The target is DNA-binding protein from Alcanivorax, and the binder is a nanobody.

Target (the sequence may be one domain of the protein): MALLLKGNVLGYKKVARTNNKTGEVIEQHYVGIQVPKENGYDGEAITYDIRISKQLFSEGLAAHYEKFKGQEVYVPVFPSVWKGEKSAGINWFFSGDGKPKGVKA

Starting design, with both chains numbered sequentially: QVKLQESGGGLVQPGGSLRLSCASSVPISSFSAMGWYRQAPGKQRELVAGINSLGNINYADSVKGRFTISRDDAKNTVFLQMNSLTTEDTAVYYCNAASLSYAGSADYWGQGTQVTVSS

The predicted pose of the binder on its target:
């Protein structure tokens, strides 16, 4: 069972991060999904970065989402909670095969 | 029943050009996106160029500046103009069309056309 995130496809991005303890550079892959902000001003939006696993990236999911840039879709997602010493947050991942669903009624 | 038919493949020398066509049995305006993929022997199929119903175009980095995707809705056809070809472009090229519905996304594939770049 998957949660569905409804929003506009912004596209793919790659982010390089450095592990502060090892100095290792890690590349992370994302699809951006833009959602209107709850109780926001007109036009205000929140961007969700949905992390693409190594497996789904090798299967071409990034390129698949690039095809739908600008379109509104449902995205199958899975949250993963992380907690550090002084902060916490949610990393969003694609669930299943990660492919989008149409939003038409 | 959706059918996609590629044409325009063949043998070409390095530096040469080819134009691929993909004819659709249904209006291409009915698809959310269309594009071209390629698969070389022993490699995964990769997106080469895409064009969506909003007019957004994307290219693989390896083909930017050399390939141009276009569409002709009146002819139900998508084209891939391939210039400055190299041996690395040798592959089977597949036309793809995608639609989105509440039940999911659907992909339609052509049978492929061989492009061989060889001196």
């Amino acid at each position: 069972m998957a949660l569905l995130l409804k929003g506009n496809v912004l596209g793919y991005k790659k982010v390089a991060r450095t592990n502060n303890k090892t100095g290792e550079v890690i590349e992370q892959h994302y699809v951006g999904i833009q959602v209107p902000k709850e109780n926001g001003y007109d036009g205000e939006a929140i961007t969700y970065d949905i992390r693409i696993s190594k497996q789904l990236f090798s299967e071409g999911l990034a390129a698949h989402y690039e095809k739908f840039k600008g379109q509104e879709v449902y995205v199958p997602v899975f949250p993963s909670v992380w907690k550090g010493e002084k902060s916490a947050g949610i990393n969003w991942f694609f669930s299943g095969d990660g492919k989008p669903k149409g939003v038409k009624a | 029943q959706v059918k996609l038919q590629e044409s325009g493949g063949g043998l070409v020398q390095p530096g040469g050009s080819l134009r691929l066509s993909c004819a659709s049995s249904v209006p291409i305006s009915s698809f959310s996106a269309m594009g071209w993929y390629r698969q070389a022997p022993g490699k995964q199929r990769e997106l080469v160029a895409g064009i969506n119903s909003l007019g957004n175009i994307n290219y693989a980095d390896s083909v930017k500046g050399r390939f141009t995707i276009s569409r002709d809705d009146a002819k139900n056809t998508v084209f891939l103009q391939m210039n400055s070809l190299t041996t690395e472009d040798t592959a089977v090229y597949y036309c793809n069309a995608a639609s989105l519905s509440y039940a999911g996304s659907a992909d339609y594939w052509g049978q492929g056309t061989q492009v061989t770049v060889s001196s």

Every structure and ranking below is computed from predicted complexes and their interfaces; none of it has been measured in a lab.

## S101->K in CDR3

What happens when the small, polar S101 becomes a long, positively charged lysine?

Prediction: the design ranks about the same, so S101 stays. Before and after, residue 101 pairs backbone to backbone with the target's G102. Elsewhere, the binder's L100 gains contact with target V73, while S105 loses its backbone pairing with target P100. The new side chain finds no partner of its own, perhaps because this stretch of the target is already rich in lysine.

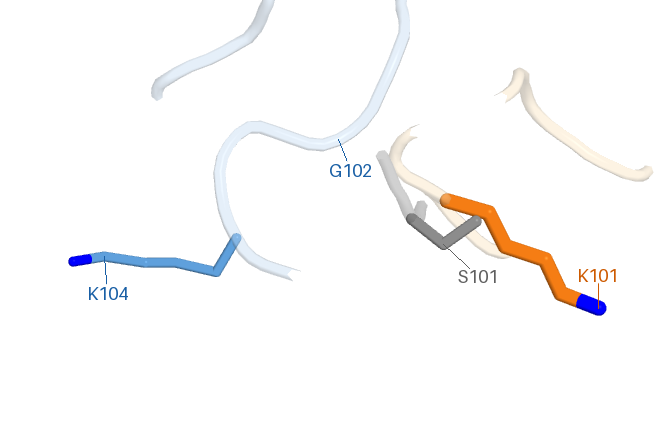
Close-up of S101->K, with the old side chain in gray, the new one in orange, and target residues G102 and K104 in blue. Here and below, any dashes link polar atoms that lie close in one sampled model; the text goes by what most predictions agree on, which may be fewer bonds.

## S32->L in CDR1

Does a greasy leucine suit position 32 better than serine?

Prediction: there is no real change in rank, and S32 remains in the working design. S32 rests against target F68, and its backbone hydrogen-bonds to target Q71. The leucine version has no reliably modelled placement, so its contacts can't be compared and the result goes unexplained.

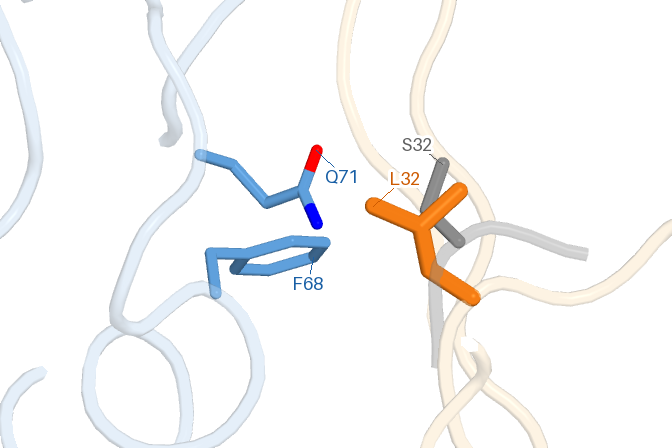
Close-up of S32->L, with target residues F68 and Q71.

## L100->F + G104->L in CDR3

Can two larger hydrophobic side chains improve the CDR3 loop?

Prediction: the design ranks worse, and neither mutation is kept. L100 sits against target F68 and P100, while G104 only grazes P100 and K101. Neither new side chain is placed with confidence. Added bulk may be hard to fit here, but the pair was tested together, so the fault can't be assigned to either one.

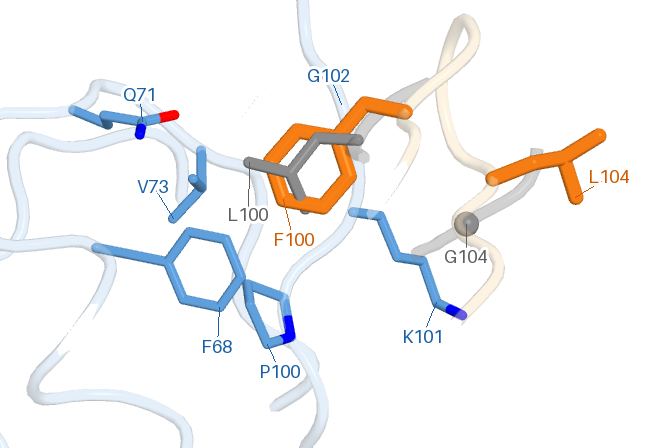
Close-up of L100->F and G104->L, with target residues F68, Q71, V73, P100, K101 and G102.

## S101->L in CDR3

Position 101 again: how does an uncharged, hydrophobic leucine do in place of serine?

Prediction: predicted affinity stays level, and S101 is retained. The serine's link to the target is a backbone pairing with G102. The model gives no trustworthy position for the leucine, so the contacts can't say whether that pairing survives.

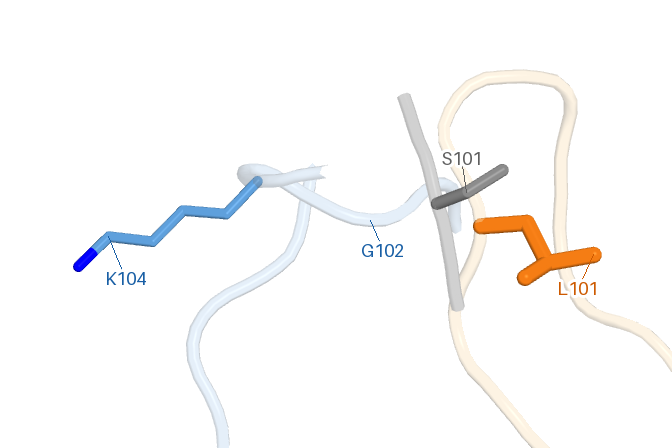
Close-up of S101->L, with target residues G102 and K104.

## Y102->H in CDR3

What if the large aromatic ring of Y102 is swapped for the smaller ring of histidine?

Prediction: it ranks on a par with the working design, which keeps Y102. The tyrosine makes only light contact with target K101, G102 and K104. Histidine touches the same three, plus A105, just as lightly. With so little resting on this side chain at this stage, a change of ring probably matters little.

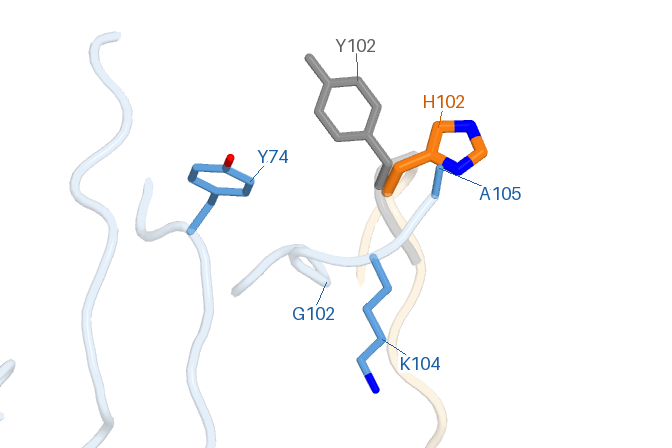
Close-up of Y102->H, with target residues Y74, G102, K104 and A105.

## N52->G in CDR2

What does the design do if N52 loses its side chain altogether?

Prediction: it ranks better, and G52 enters the working design. That is surprising, because the N52 side chain hydrogen-bonds to the target's backbone at K67 and K69, and G52 merely brushes Q71. S32 also loses F68, and L54 loses G70 and Q71. In return, the binder's Y37 packs against target A63 and bonds to its backbone, and L47 reaches E66. These gains and losses don't clearly explain the improvement.

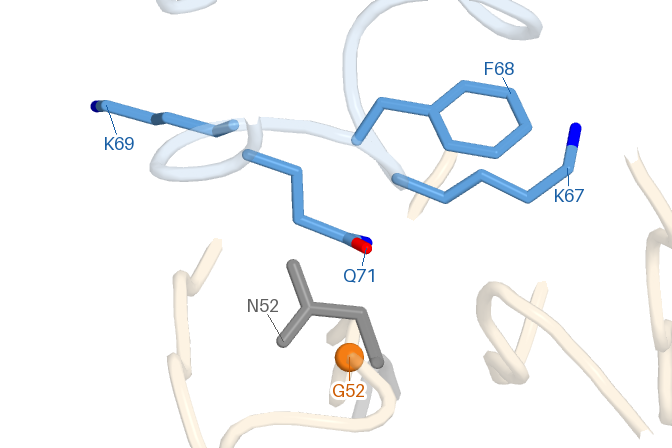
Close-up of N52->G, with target residues K67, F68, K69 and Q71.

## G104->S in CDR3

Is there a use for a small polar side chain at position 104?

Prediction: predicted affinity rises, and S104 is carried forward. G104 had only slight contact with target P100 and K101; S104 pairs backbone to backbone with target G102. Around it, L47 returns to A63, N56 meets K69 and N58 meets E66, while Y37 gives up its A63 contacts and L47 leaves E66. Serine is probably small enough to sit close to the target here, though the new bond belongs to the backbone, not to its hydroxyl.

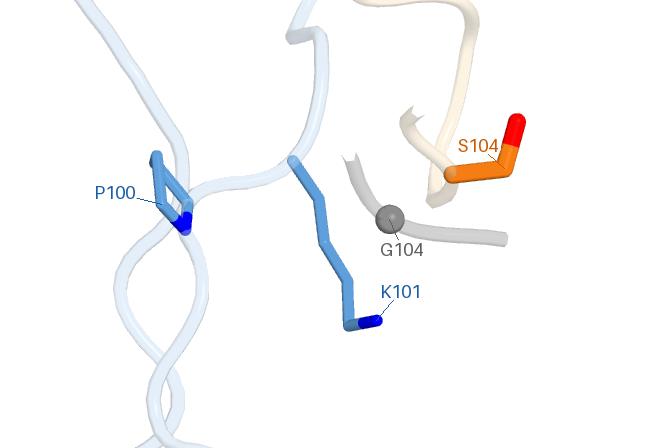
Close-up of G104->S, with target residues P100 and K101.

## G52->N in CDR2 + A103->L in CDR3

How does the design fare with asparagine back at position 52 and a larger hydrophobic residue at 103?

Prediction: it ranks better again, and both mutations are kept. N52 regains its side-chain hydrogen bonds to the backbone of target K67 and K69, and also contacts Q71. L103 keeps the backbone pairing that A103 had with target G102 and now reaches Y74 as well. N56 loses its packing against K69. Leucine's extra hydrophobic surface plausibly suits the aromatic Y74, but the two mutations' shares can't be separated.

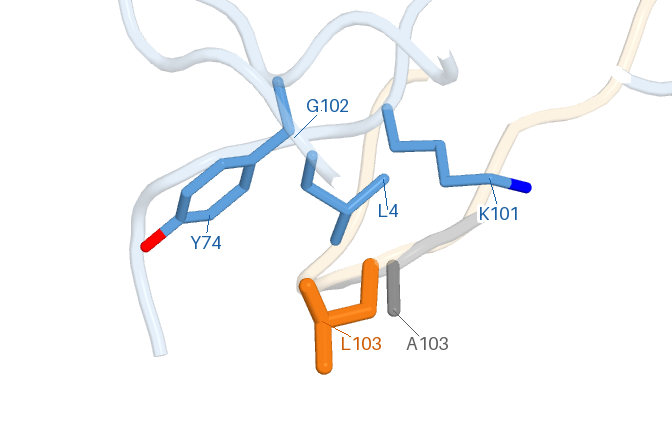
Close-up of A103->L, with target residues L4, Y74, K101 and G102.

## S53->R + L54->V in CDR2

Does CDR2 gain from a positive charge at 53 and a slightly smaller hydrophobic residue at 54?

Prediction: the rank hardly moves, so S53 and L54 stay. R53 touches target Q71 as faintly as serine did, and V54 holds the same contacts with G70 and Q71 as leucine. N56 regains K69, and the N58 side chain bonds to the backbone of E66. Valine is probably still hydrophobic enough to do leucine's job.

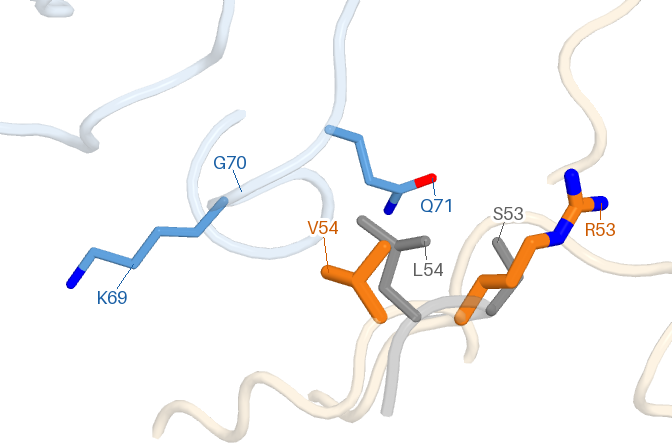
Close-up of S53->R and L54->V, with target residues K69, G70 and Q71.

## A98->D in CDR3

What does a negative charge do at position 98?

Prediction: the design ranks better, and D98 joins the working design. A98 simply sat against target F68. D98 keeps that contact and adds a salt bridge with target K67. The cost is Y37's packing on K67 and a salt bridge between D107 and target K99. An acid facing a lysine is a natural match of charges, and that likely drives the gain.

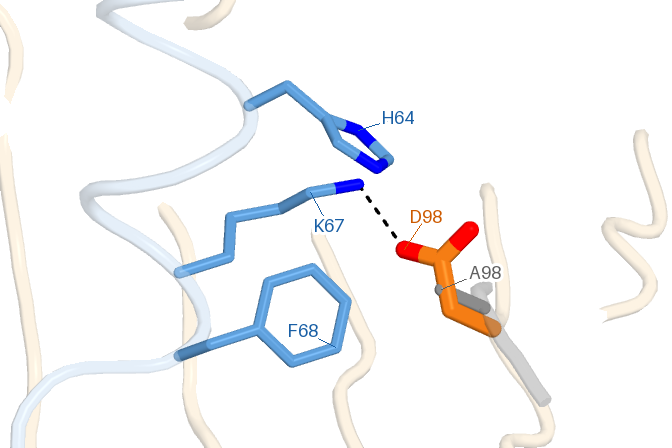
Close-up of A98->D, with target residues H64, K67 and F68.

## N58->F in CDR2 + S101->G in CDR3

Can an aromatic ring at 58 and a bare glycine at 101 work together?

Prediction: predicted affinity rises, and both are carried forward. F58 packs against target E66, as N58 did, and G101 keeps the backbone pairing with target G102. Nearby, the S53 side chain now hydrogen-bonds to Q71, and L100 contacts P100. The larger F58 may cover more of the target, but nothing isolates its effect from that of G101.

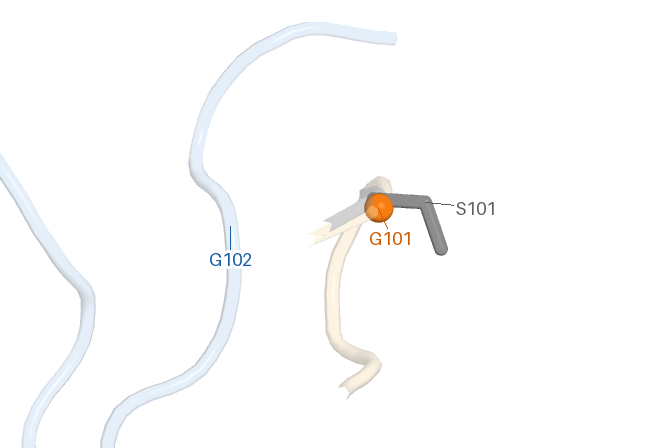
Close-up of S101->G, with target residue G102.

## N52->Q in CDR2

Is the longer glutamine a fair substitute for asparagine at 52?

Prediction: it ranks worse, so N52 stays. Glutamine keeps the hydrogen bonds to the backbone of target K67 and K69 and even adds one to Q71. D107 also recovers its salt bridge with K99. However, S53 loses its bond to Q71, and L54 loses G70 and Q71. The extra length may disturb these neighbors, though that is only a partial account: G52 came with the same L54 losses and ranked better.

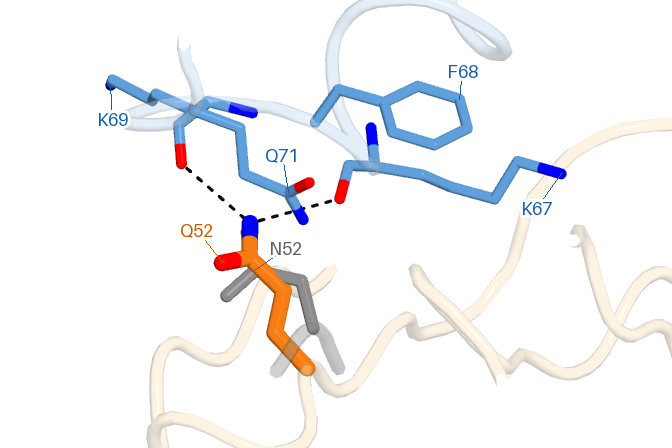
Close-up of N52->Q, with target residues K67, F68, K69 and Q71.

## S53->A in CDR2 + Y102->K in CDR3

What if S53 loses its hydroxyl while Y102 trades its ring for a positive charge?

Prediction: the design ranks far worse, and neither mutation is kept. S53 had bonded to target Q71, and Y102 had come to pack against K104 and A105. Both replacements lack a lasting contact, the whole binder shifts, and Q44 loses its bond to the backbone of target S58. A lysine facing the target's own lysines is a likely problem, but the blame can't be divided.

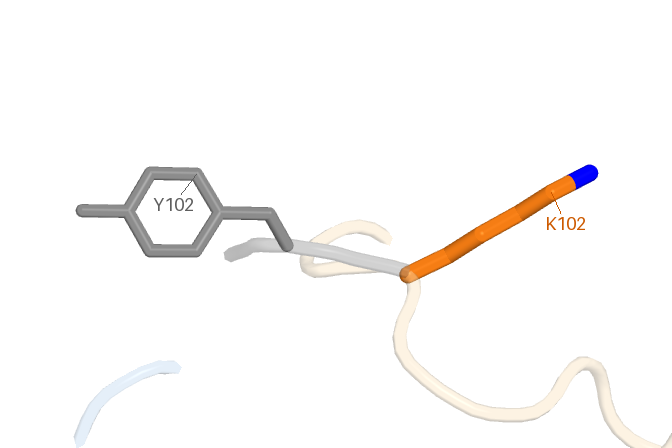
Close-up of Y102->K, with the old binder laid onto the new pose and no target residue close enough to be drawn.

## N96->E + L103->H in CDR3

Does another acid at 96, paired with a histidine at 103, help?

Prediction: the design comes out level, so N96 and L103 remain. E96 turns a hydrogen bond with target K67 into a salt bridge. H103 contacts L4 as well as Y74 and keeps the backbone pairing with G102. D98 already supplies K67 with a negative charge, so a second may add little.

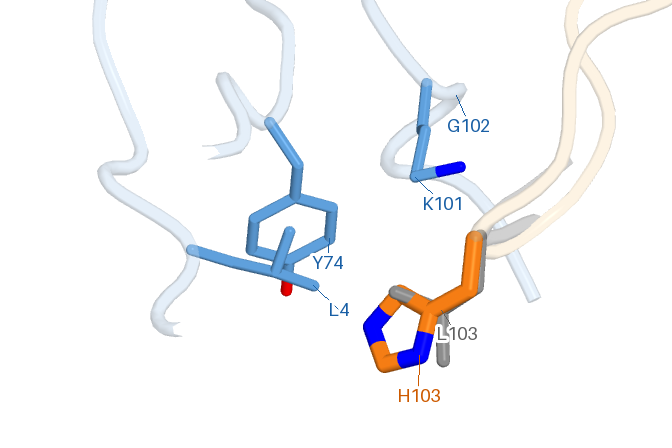
Close-up of L103->H, with target residues L4, Y74, K101 and G102.

## N52->W in CDR2

Can position 52 take a very large aromatic side chain?

Prediction: predicted affinity falls sharply, and N52 is retained. The asparagine bonds to the backbone of target K67 and K69 and contacts Q71. Tryptophan has no dependable modelled placement, so its own contacts can't be read. It is probably too bulky for a spot that holds a small polar residue.

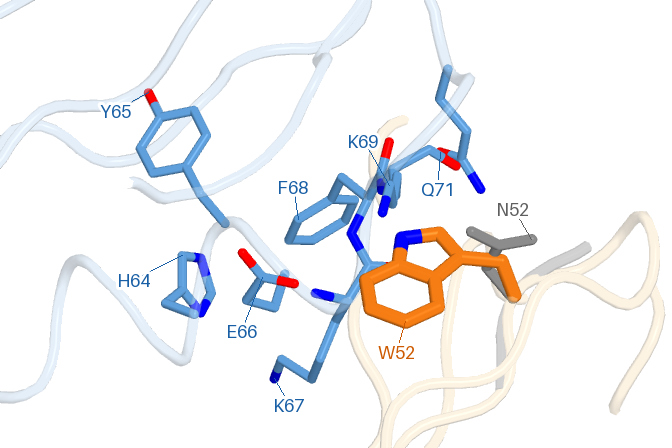
Close-up of N52->W, laid onto the earlier design's pose, with target residues H64, Y65, E66, K67, F68, K69 and Q71.

## A33->M in CDR1 + L54->T in CDR2

What follows from a longer side chain at 33 and a more polar one at 54?

Prediction: the design ranks far worse, and both mutations are dropped. M33 still contacts target K67 and F68, as A33 did. T54, however, has no lasting hold on the target, where L54 packed against G70 and Q71. N52's bonds to the backbone of K67 and K69 vanish, as does Q44's to S58. Threonine's smaller, more polar side chain may be a poor replacement for leucine, but the pair was not split.

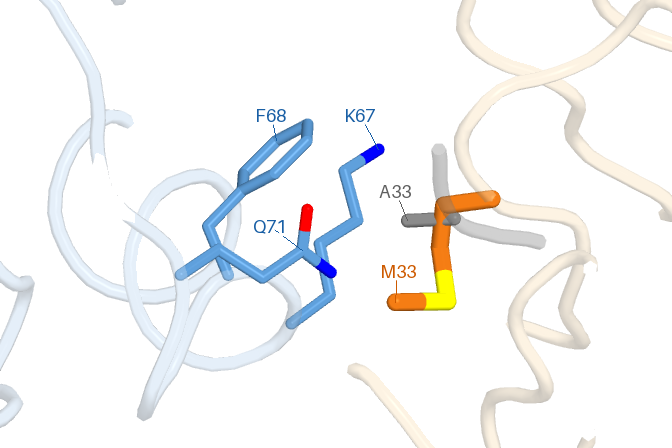
Close-up of A33->M, with target residues K67, F68 and Q71.

## The best design

The best design is the one that took on N58->F + S101->G. It ranks far better than the starting design, with a confidently predicted interface, and differs from it by N58->F, A98->D, S101->G, A103->L and G104->S.

Final design: QVKLQESGGGLVQPGGSLRLSCASSVPISSFSAMGWYRQAPGKQRELVAGINSLGNIFYADSVKGRFTISRDDAKNTVFLQMNSLTTEDTAVYYCNADSLGYLSSADYWGQGTQVTVSS

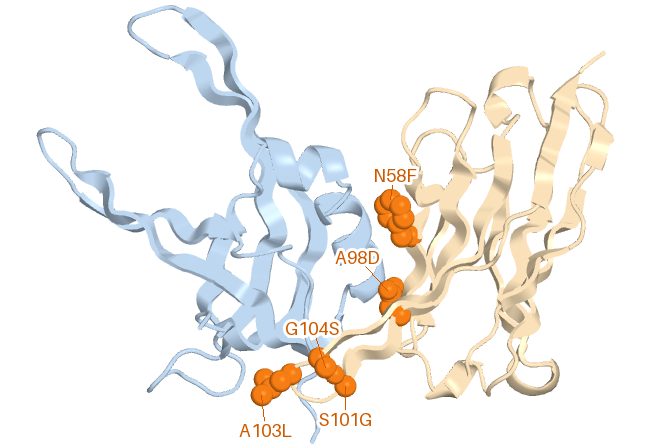
The whole final complex, with the target in pale blue, the binder in pale orange, and the side chains that differ from the start as orange spheres.

## What this target wants from a binder

The predictions favor a binder that meets target K67 with negative or polar side chains. D98 is the clearest case, since it was tested alone; N96 and Y37 also bond to K67, and a second acid at 96 brought no clear gain.

Beside that lysine, the target offers F68, P100 and Y74, which suit hydrophobic residues: L100 on the first two and L103 on the third. Position 54 also seems to want a hydrophobic side chain against G70 and Q71. Valine was tolerated there alongside S53->R, while threonine appeared in a pair that ranked far worse.

Position 52 favors a compact residue. Asparagine serves the final design well, glycine helped in an earlier one, and glutamine and tryptophan both ranked lower. Along target G102, backbone pairing from positions 101, 103 and 104 matters more visibly than side chains do, and serine at 104 helped on its own.

The things to avoid are bulk at 52, and probably lysine at 102, near the target's own lysines. Larger hydrophobics at 100 and 104 also look risky, though they were only tried together.